User: The target is YaaA, an S4 domain-containing protein from Eubacteriales: MISFKIEGEYIKLDQLLKAASVADSGGQAKIFINAGMVTVNGEVVKQRGKKIYPGDDIMIDQTHIQVIC

The starting binder is a nanobody, numbered sequentially along its chain: EVQVVESGGGLVQPGGSLRLSCAASGFSTDGVDVHMAWYRQAPGNQHERVAIIVADGQIFYRDSVKGRFTISRDNAKNTGYLQMNSLKSEDTAVYYCATTLVTRGPRKKLYVYWGQGTQVTVSS

Where does it sit?

Expert: Against the target's helical residues Gln28, Ile31, Phe32 and Ala35, and loop residues including Gly36, Met37, Val44, Lys46 and Asp61. All structures and binding outcomes here are computed, not measured. Each variant is built on and compared with the baseline, the best design so far.

User: Binder His35, in CDR1, hydrogen-bonds to target Ala35's backbone and touches Met37. Does H35L improve predicted recognition?

Expert: No, it worsens sharply. No reliable pose emerges, perhaps because leucine cannot supply that hydrogen bond.

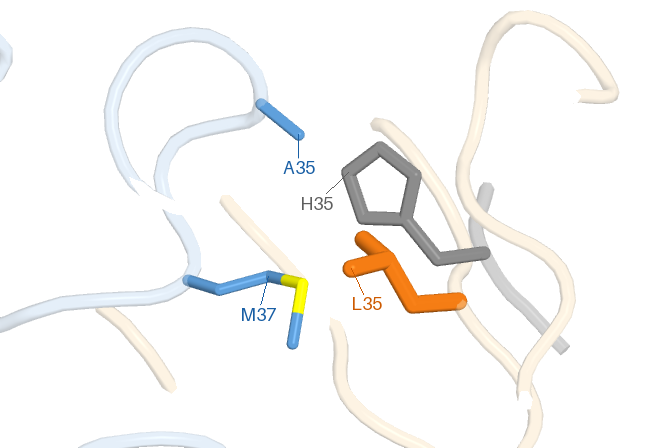
H35L beside target Ala35 and Met37, with the old side chain gray, the new orange and target residues blue. Each close-up shows one of several predicted models, with close polar atoms joined by dashes; some don't hold up in repeat predictions, and the text doesn't count them.

User: Binder Lys108, in CDR3, lies against target Val44 and Lys46. Is K108P a predicted gain, loss or neutral?

Expert: A gain, and the new baseline. Proline keeps both contacts and probably helps by removing repulsion between two positively charged lysines.

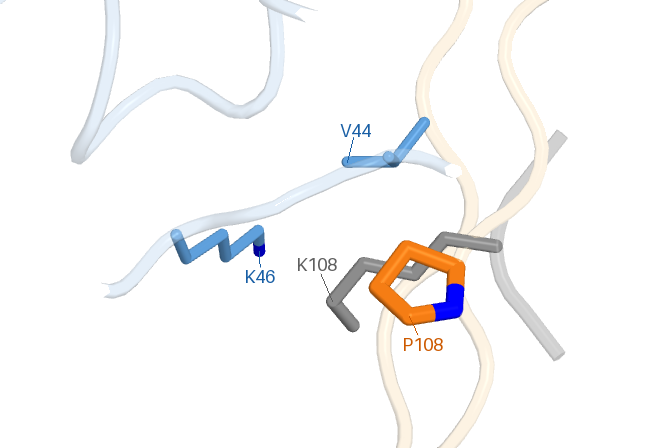
K108P beside target Val44 and Lys46.

User: H35V replaces the histidine bonded to target Ala35. Is it a predicted improvement or regression?

Expert: A regression. Valine still touches target Met37 but loses the hydrogen bond, suggesting that nonpolar contact alone is insufficient.

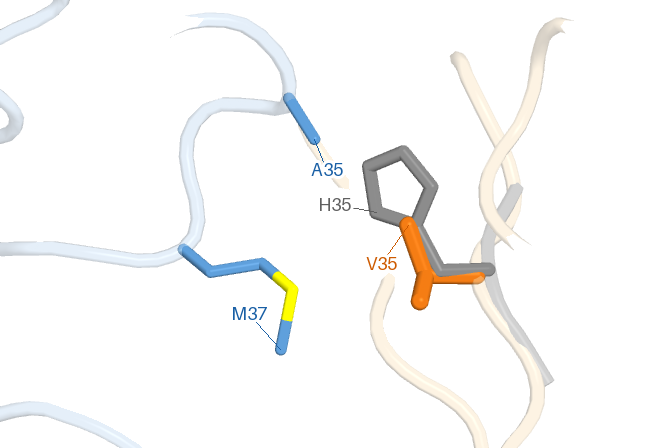
H35V beside target Ala35 and Met37.

User: Binder Val54 grazes target Ile31 and Ala35, while binder Lys109 grazes target Val44. How does V54L/K109F fare?

Expert: About equally in the predictions, so the baseline stays. Both new side chains only skim the target, apparently burying little extra surface.

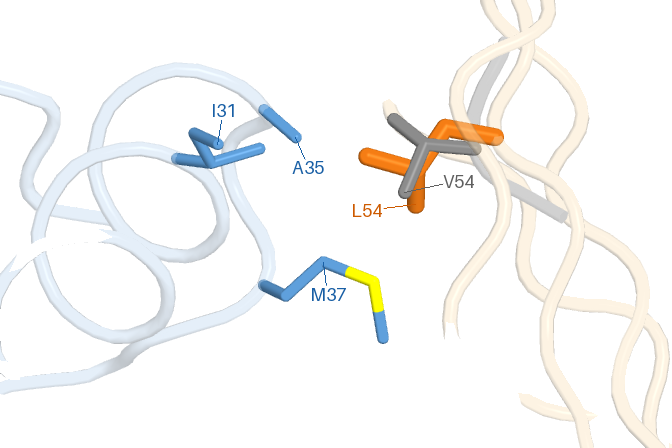
V54L near target Ile31, Ala35 and Met37.

User: Binder Ile52, in CDR2, nestles against target Phe32 and Met37. Does I52Y affect binding at all?

Expert: Yes, it weakens predicted binding. Tyrosine keeps only Phe32, and binder Phe60 loses its own contact with that residue, suggesting the larger ring crowds this hydrophobic patch.

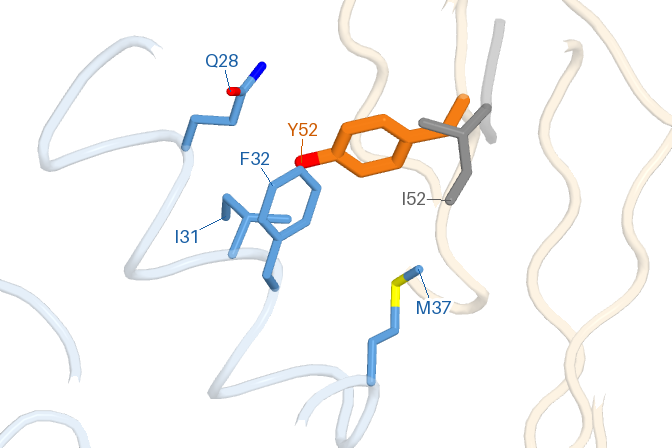
I52Y beside target Gln28, Ile31, Phe32 and Met37.

User: Binder Leu110 rests on target Met37. Does L110Y improve recognition?

Expert: No, predicted recognition worsens. Tyrosine meets target Thr39 and Val44 instead, perhaps because its ring fits poorly beside Met37.

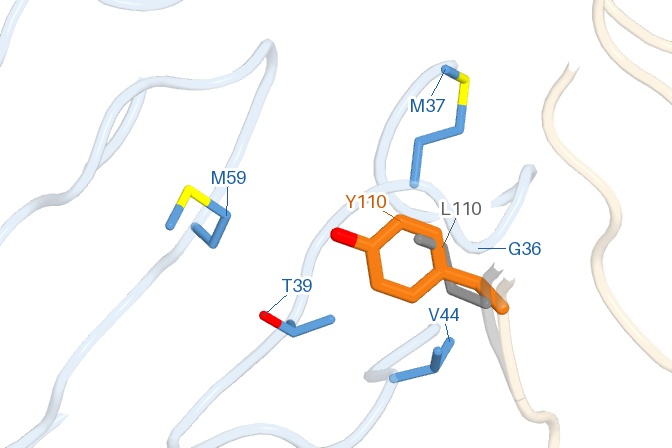
L110Y near target Met37, Thr39 and Val44.

User: I52R replaces the isoleucine touching target Phe32 and Met37. Gain, loss or neutral?

Expert: A large predicted loss, although arginine keeps both contacts and adds a salt bridge to target Asp61. Burying charge among hydrophobic residues may cost more than the bridge returns.

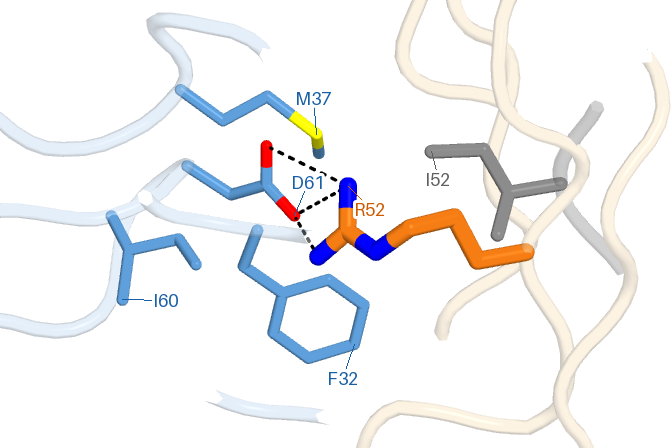
I52R beside target Phe32, Met37 and Asp61.

User: I52T/V102L changes that same isoleucine and binder Val102, which sits against target Gly36. Improvement or regression?

Expert: A predicted regression, despite new contacts with target Asp61 elsewhere. Binder Leu102 adds target Val44, but binder Thr52 scarcely reaches its old partners. Lost hydrophobic packing is a plausible cause, though neither edit is isolated.

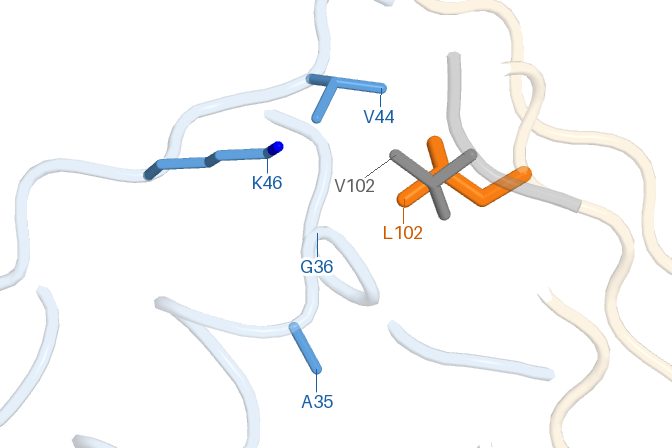
V102L near target Gly36 and Val44.

User: Binder Thr100, in CDR3, has no consistent target contact. How does T100I fare?

Expert: It is predicted to fare better and becomes the baseline. Isoleucine reaches target Met37, probably extending the hydrophobic cover around it, although binder Phe60 loses target Gln28 and Phe32.

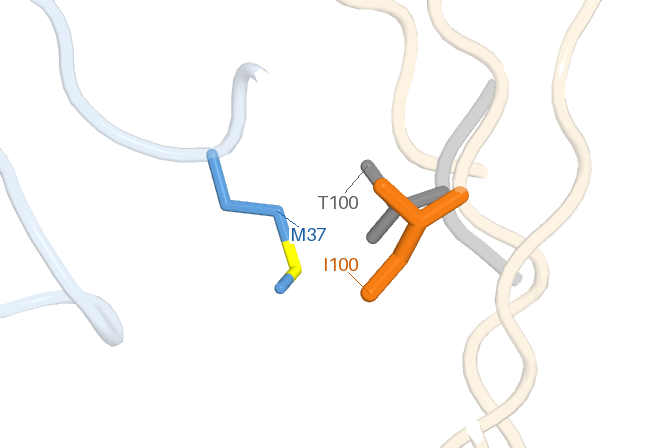
T100I beside target Met37.

User: Binder Ile52 touches target Phe32 and Met37, and binder Gln58 touches target Ile31. Does I52P/Q58R affect binding?

Expert: Yes, predicted binding weakens greatly. Arginine keeps Ile31, while proline loses Met37 and might distort the binder's strand. Either edit could contribute.

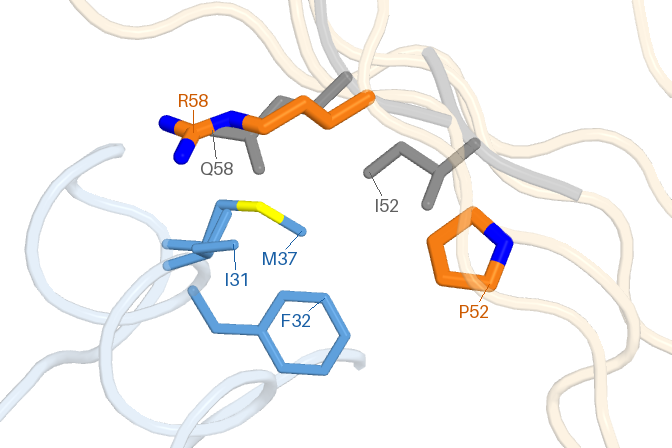
I52P/Q58R beside target Ile31, Phe32 and Met37.

User: Binder Ile100 touches target Met37, while binder Leu110 now only brushes target Gly36, Thr39 and Val44. Does I100L/L110T improve recognition?

Expert: No, predicted recognition is far worse. Binder Leu100 retains Met37, and binder Thr110 hydrogen-bonds to target Gly36's backbone, so the contacts do not explain the drop.

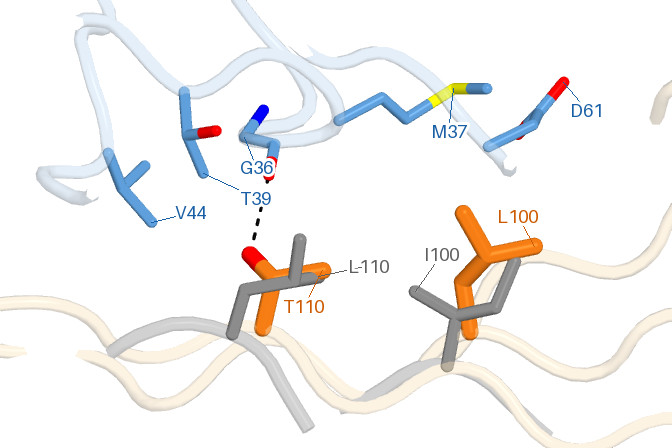
I100L/L110T near target Gly36, Met37, Thr39 and Val44.

User: On this baseline, binder Ile52 still touches target Phe32 and Met37. Is I52Y here a gain, loss or neutral?

Expert: A large predicted loss. Tyrosine again gives up Met37, supporting the idea that isoleucine's shape suits this patch.

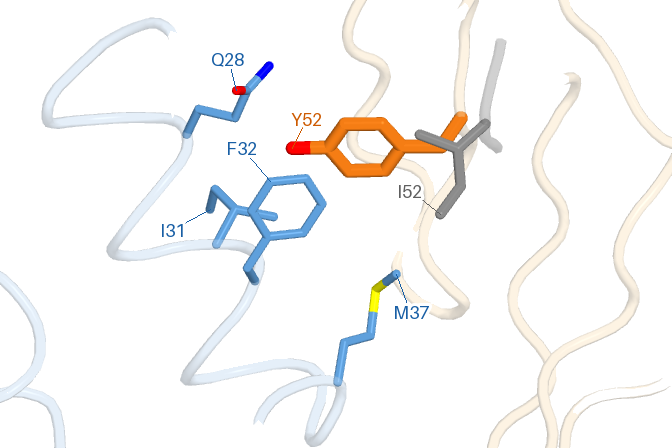
I52Y near target Gln28, Ile31, Phe32 and Met37.

User: Binder His35 contacts target Ala35 and Met37. Is H35Y an improvement or a regression?

Expert: A large predicted regression, with no dependable pose. Tyrosine can donate a hydrogen bond but is probably too long to reproduce histidine's.

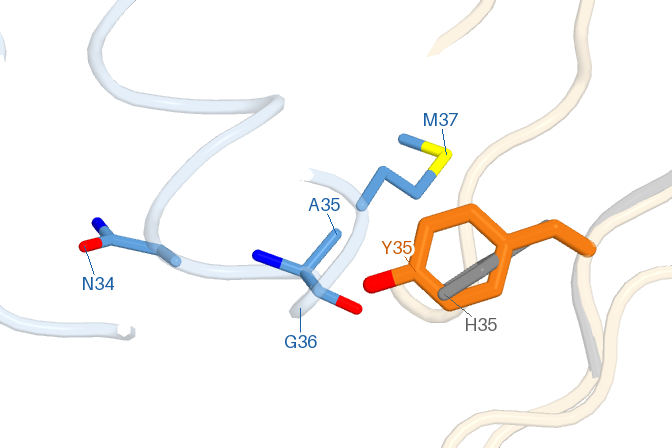
H35Y laid onto the baseline's pose, near target Asn34, Ala35, Gly36 and Met37.

User: Binder Phe60, in CDR2, leans on target Ile31. How does F60W fare?

Expert: Worse, by prediction. Tryptophan trades Ile31 for target Gln28 and Phe32, hydrogen-bonding to Gln28. Losing Ile31 or accommodating the bulk may outweigh those additions.

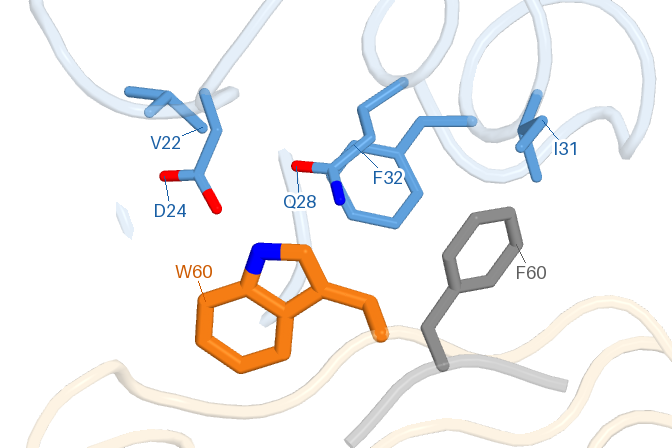
F60W beside target Gln28, Ile31 and Phe32.

User: Binder Val102 sits against target Gly36. Does V102Y do anything to binding?

Expert: Yes, it greatly weakens predicted binding and leaves the pose uncertain. A close approach to glycine may leave no room for an aromatic ring.

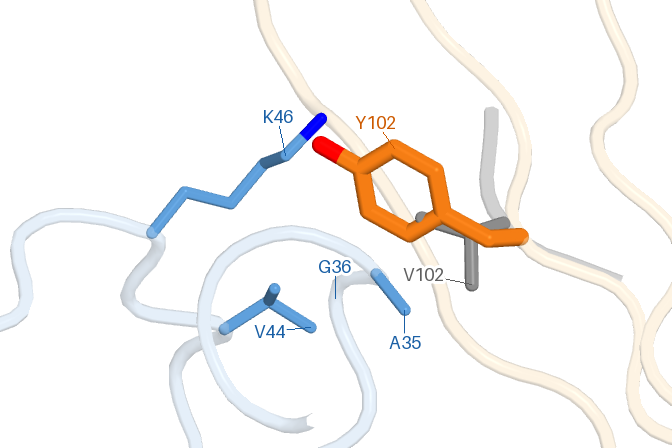
V102Y near target Ala35, Gly36, Val44 and Lys46.

User: Binder Phe60 touches target Ile31, and binder Leu110 skims target Gly36, Thr39 and Val44. Does F60P/L110N improve recognition?

Expert: Yes, predicted recognition improves, and both edits join the baseline. Proline contacts target Gln28 and Ile31, while asparagine hydrogen-bonds to the backbone of target Gly36 and Met37 and touches Val44. The binder's framework also gains contacts, though binder His35 loses target Met37 and binder Ile52 loses target Phe32. A compact ring may suit the helix, and an amide the exposed loop backbone, but their contributions cannot be separated.

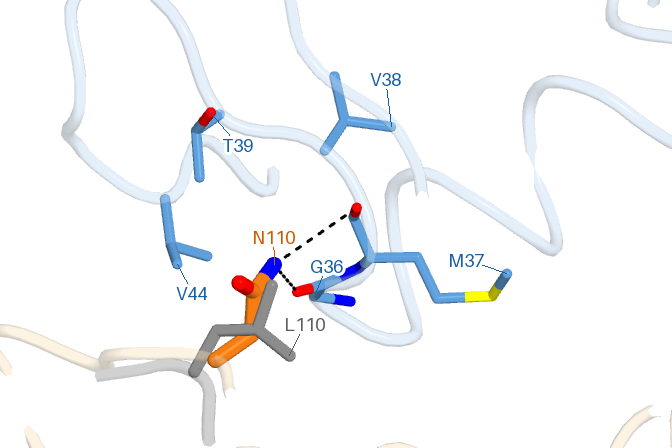
L110N beside target Gly36, Met37 and Val44.

User: Binder Asp30, in CDR1, makes no lasting target contact. Is D30S a gain, loss or neutral?

Expert: Neutral in the predictions, so the baseline stands. Serine makes no lasting contact either, which probably explains why.

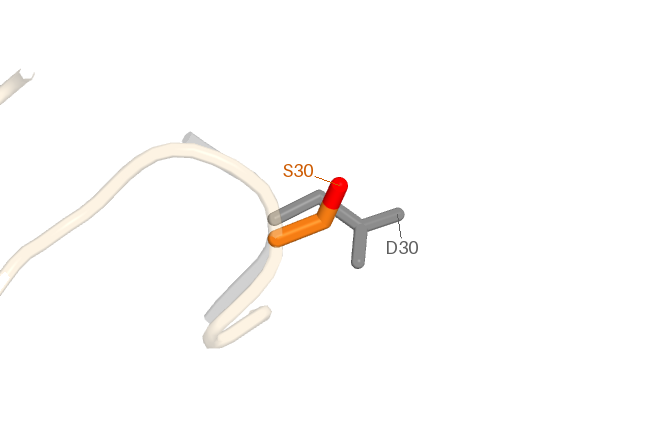
D30S, with no target residue close enough to draw.

User: Binder Pro108 touches target Val44 and Lys46, and binder Asn110 bonds to target Gly36 and Met37. Is P108K/N110L an improvement or a regression?

Expert: A predicted regression. Leucine rests on Met37 without the backbone bonds, and lysine returns a positive charge beside Lys46. Both may matter, but only position 108 has this swap tested alone.

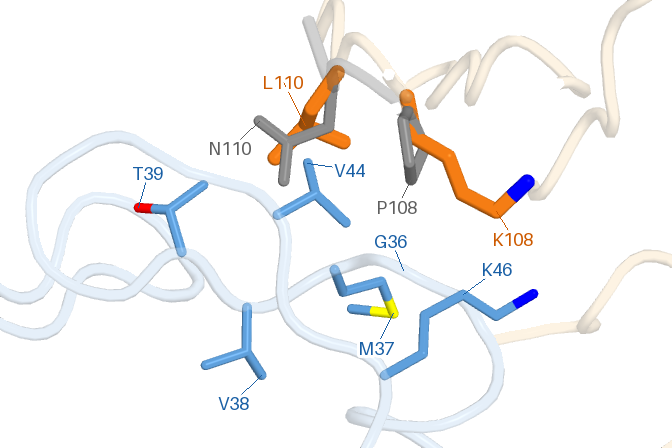
P108K/N110L near target Gly36, Met37, Val44 and Lys46.

User: Which design ranks best overall?

Expert: The one carrying F60P/T100I/K108P/L110N, predicted to bind far better than the start, with a confidently modelled interface: EVQVVESGGGLVQPGGSLRLSCAASGFSTDGVDVHMAWYRQAPGNQHERVAIIVADGQIPYRDSVKGRFTISRDNAKNTGYLQMNSLKSEDTAVYYCATILVTRGPRPKNYVYWGQGTQVTVSS

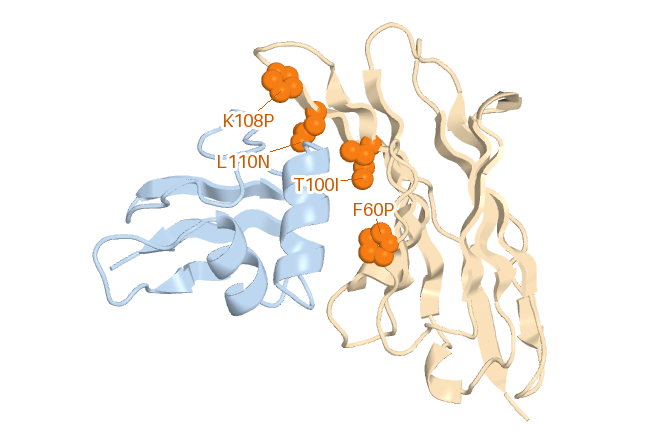
The final complex, with the target pale blue, the binder pale orange and side chains differing from the start as orange spheres.

User: What does this target want from a binder?

Expert: The predictions favor hydrogen bonds to the target's backbone from Ala35 to Met37, supplied by binder His35 and Asn110, although asparagine's advantage appears only alongside Pro60. Around these they favor compact nonpolar binder residues: Ile52 on target Met37, Val102 on Gly36, Pro60 on Gln28 and Ile31, and Pro108 on Val44 and Lys46. Binder Ile100 is also favored, though its Met37 contact is not evident in the final complex.

The binder's framework adds contacts that no variant tests directly: Tyr39, Arg49 and Trp114 meet target Asp61, and binder His47 meets target Gln62.

The predictions argue against replacing binder His35 or Ile52, placing positive charge near target Lys46 or in the Phe32 and Met37 patch, and introducing larger aromatic rings at binder positions 60, 102 or 110, even where they add contacts.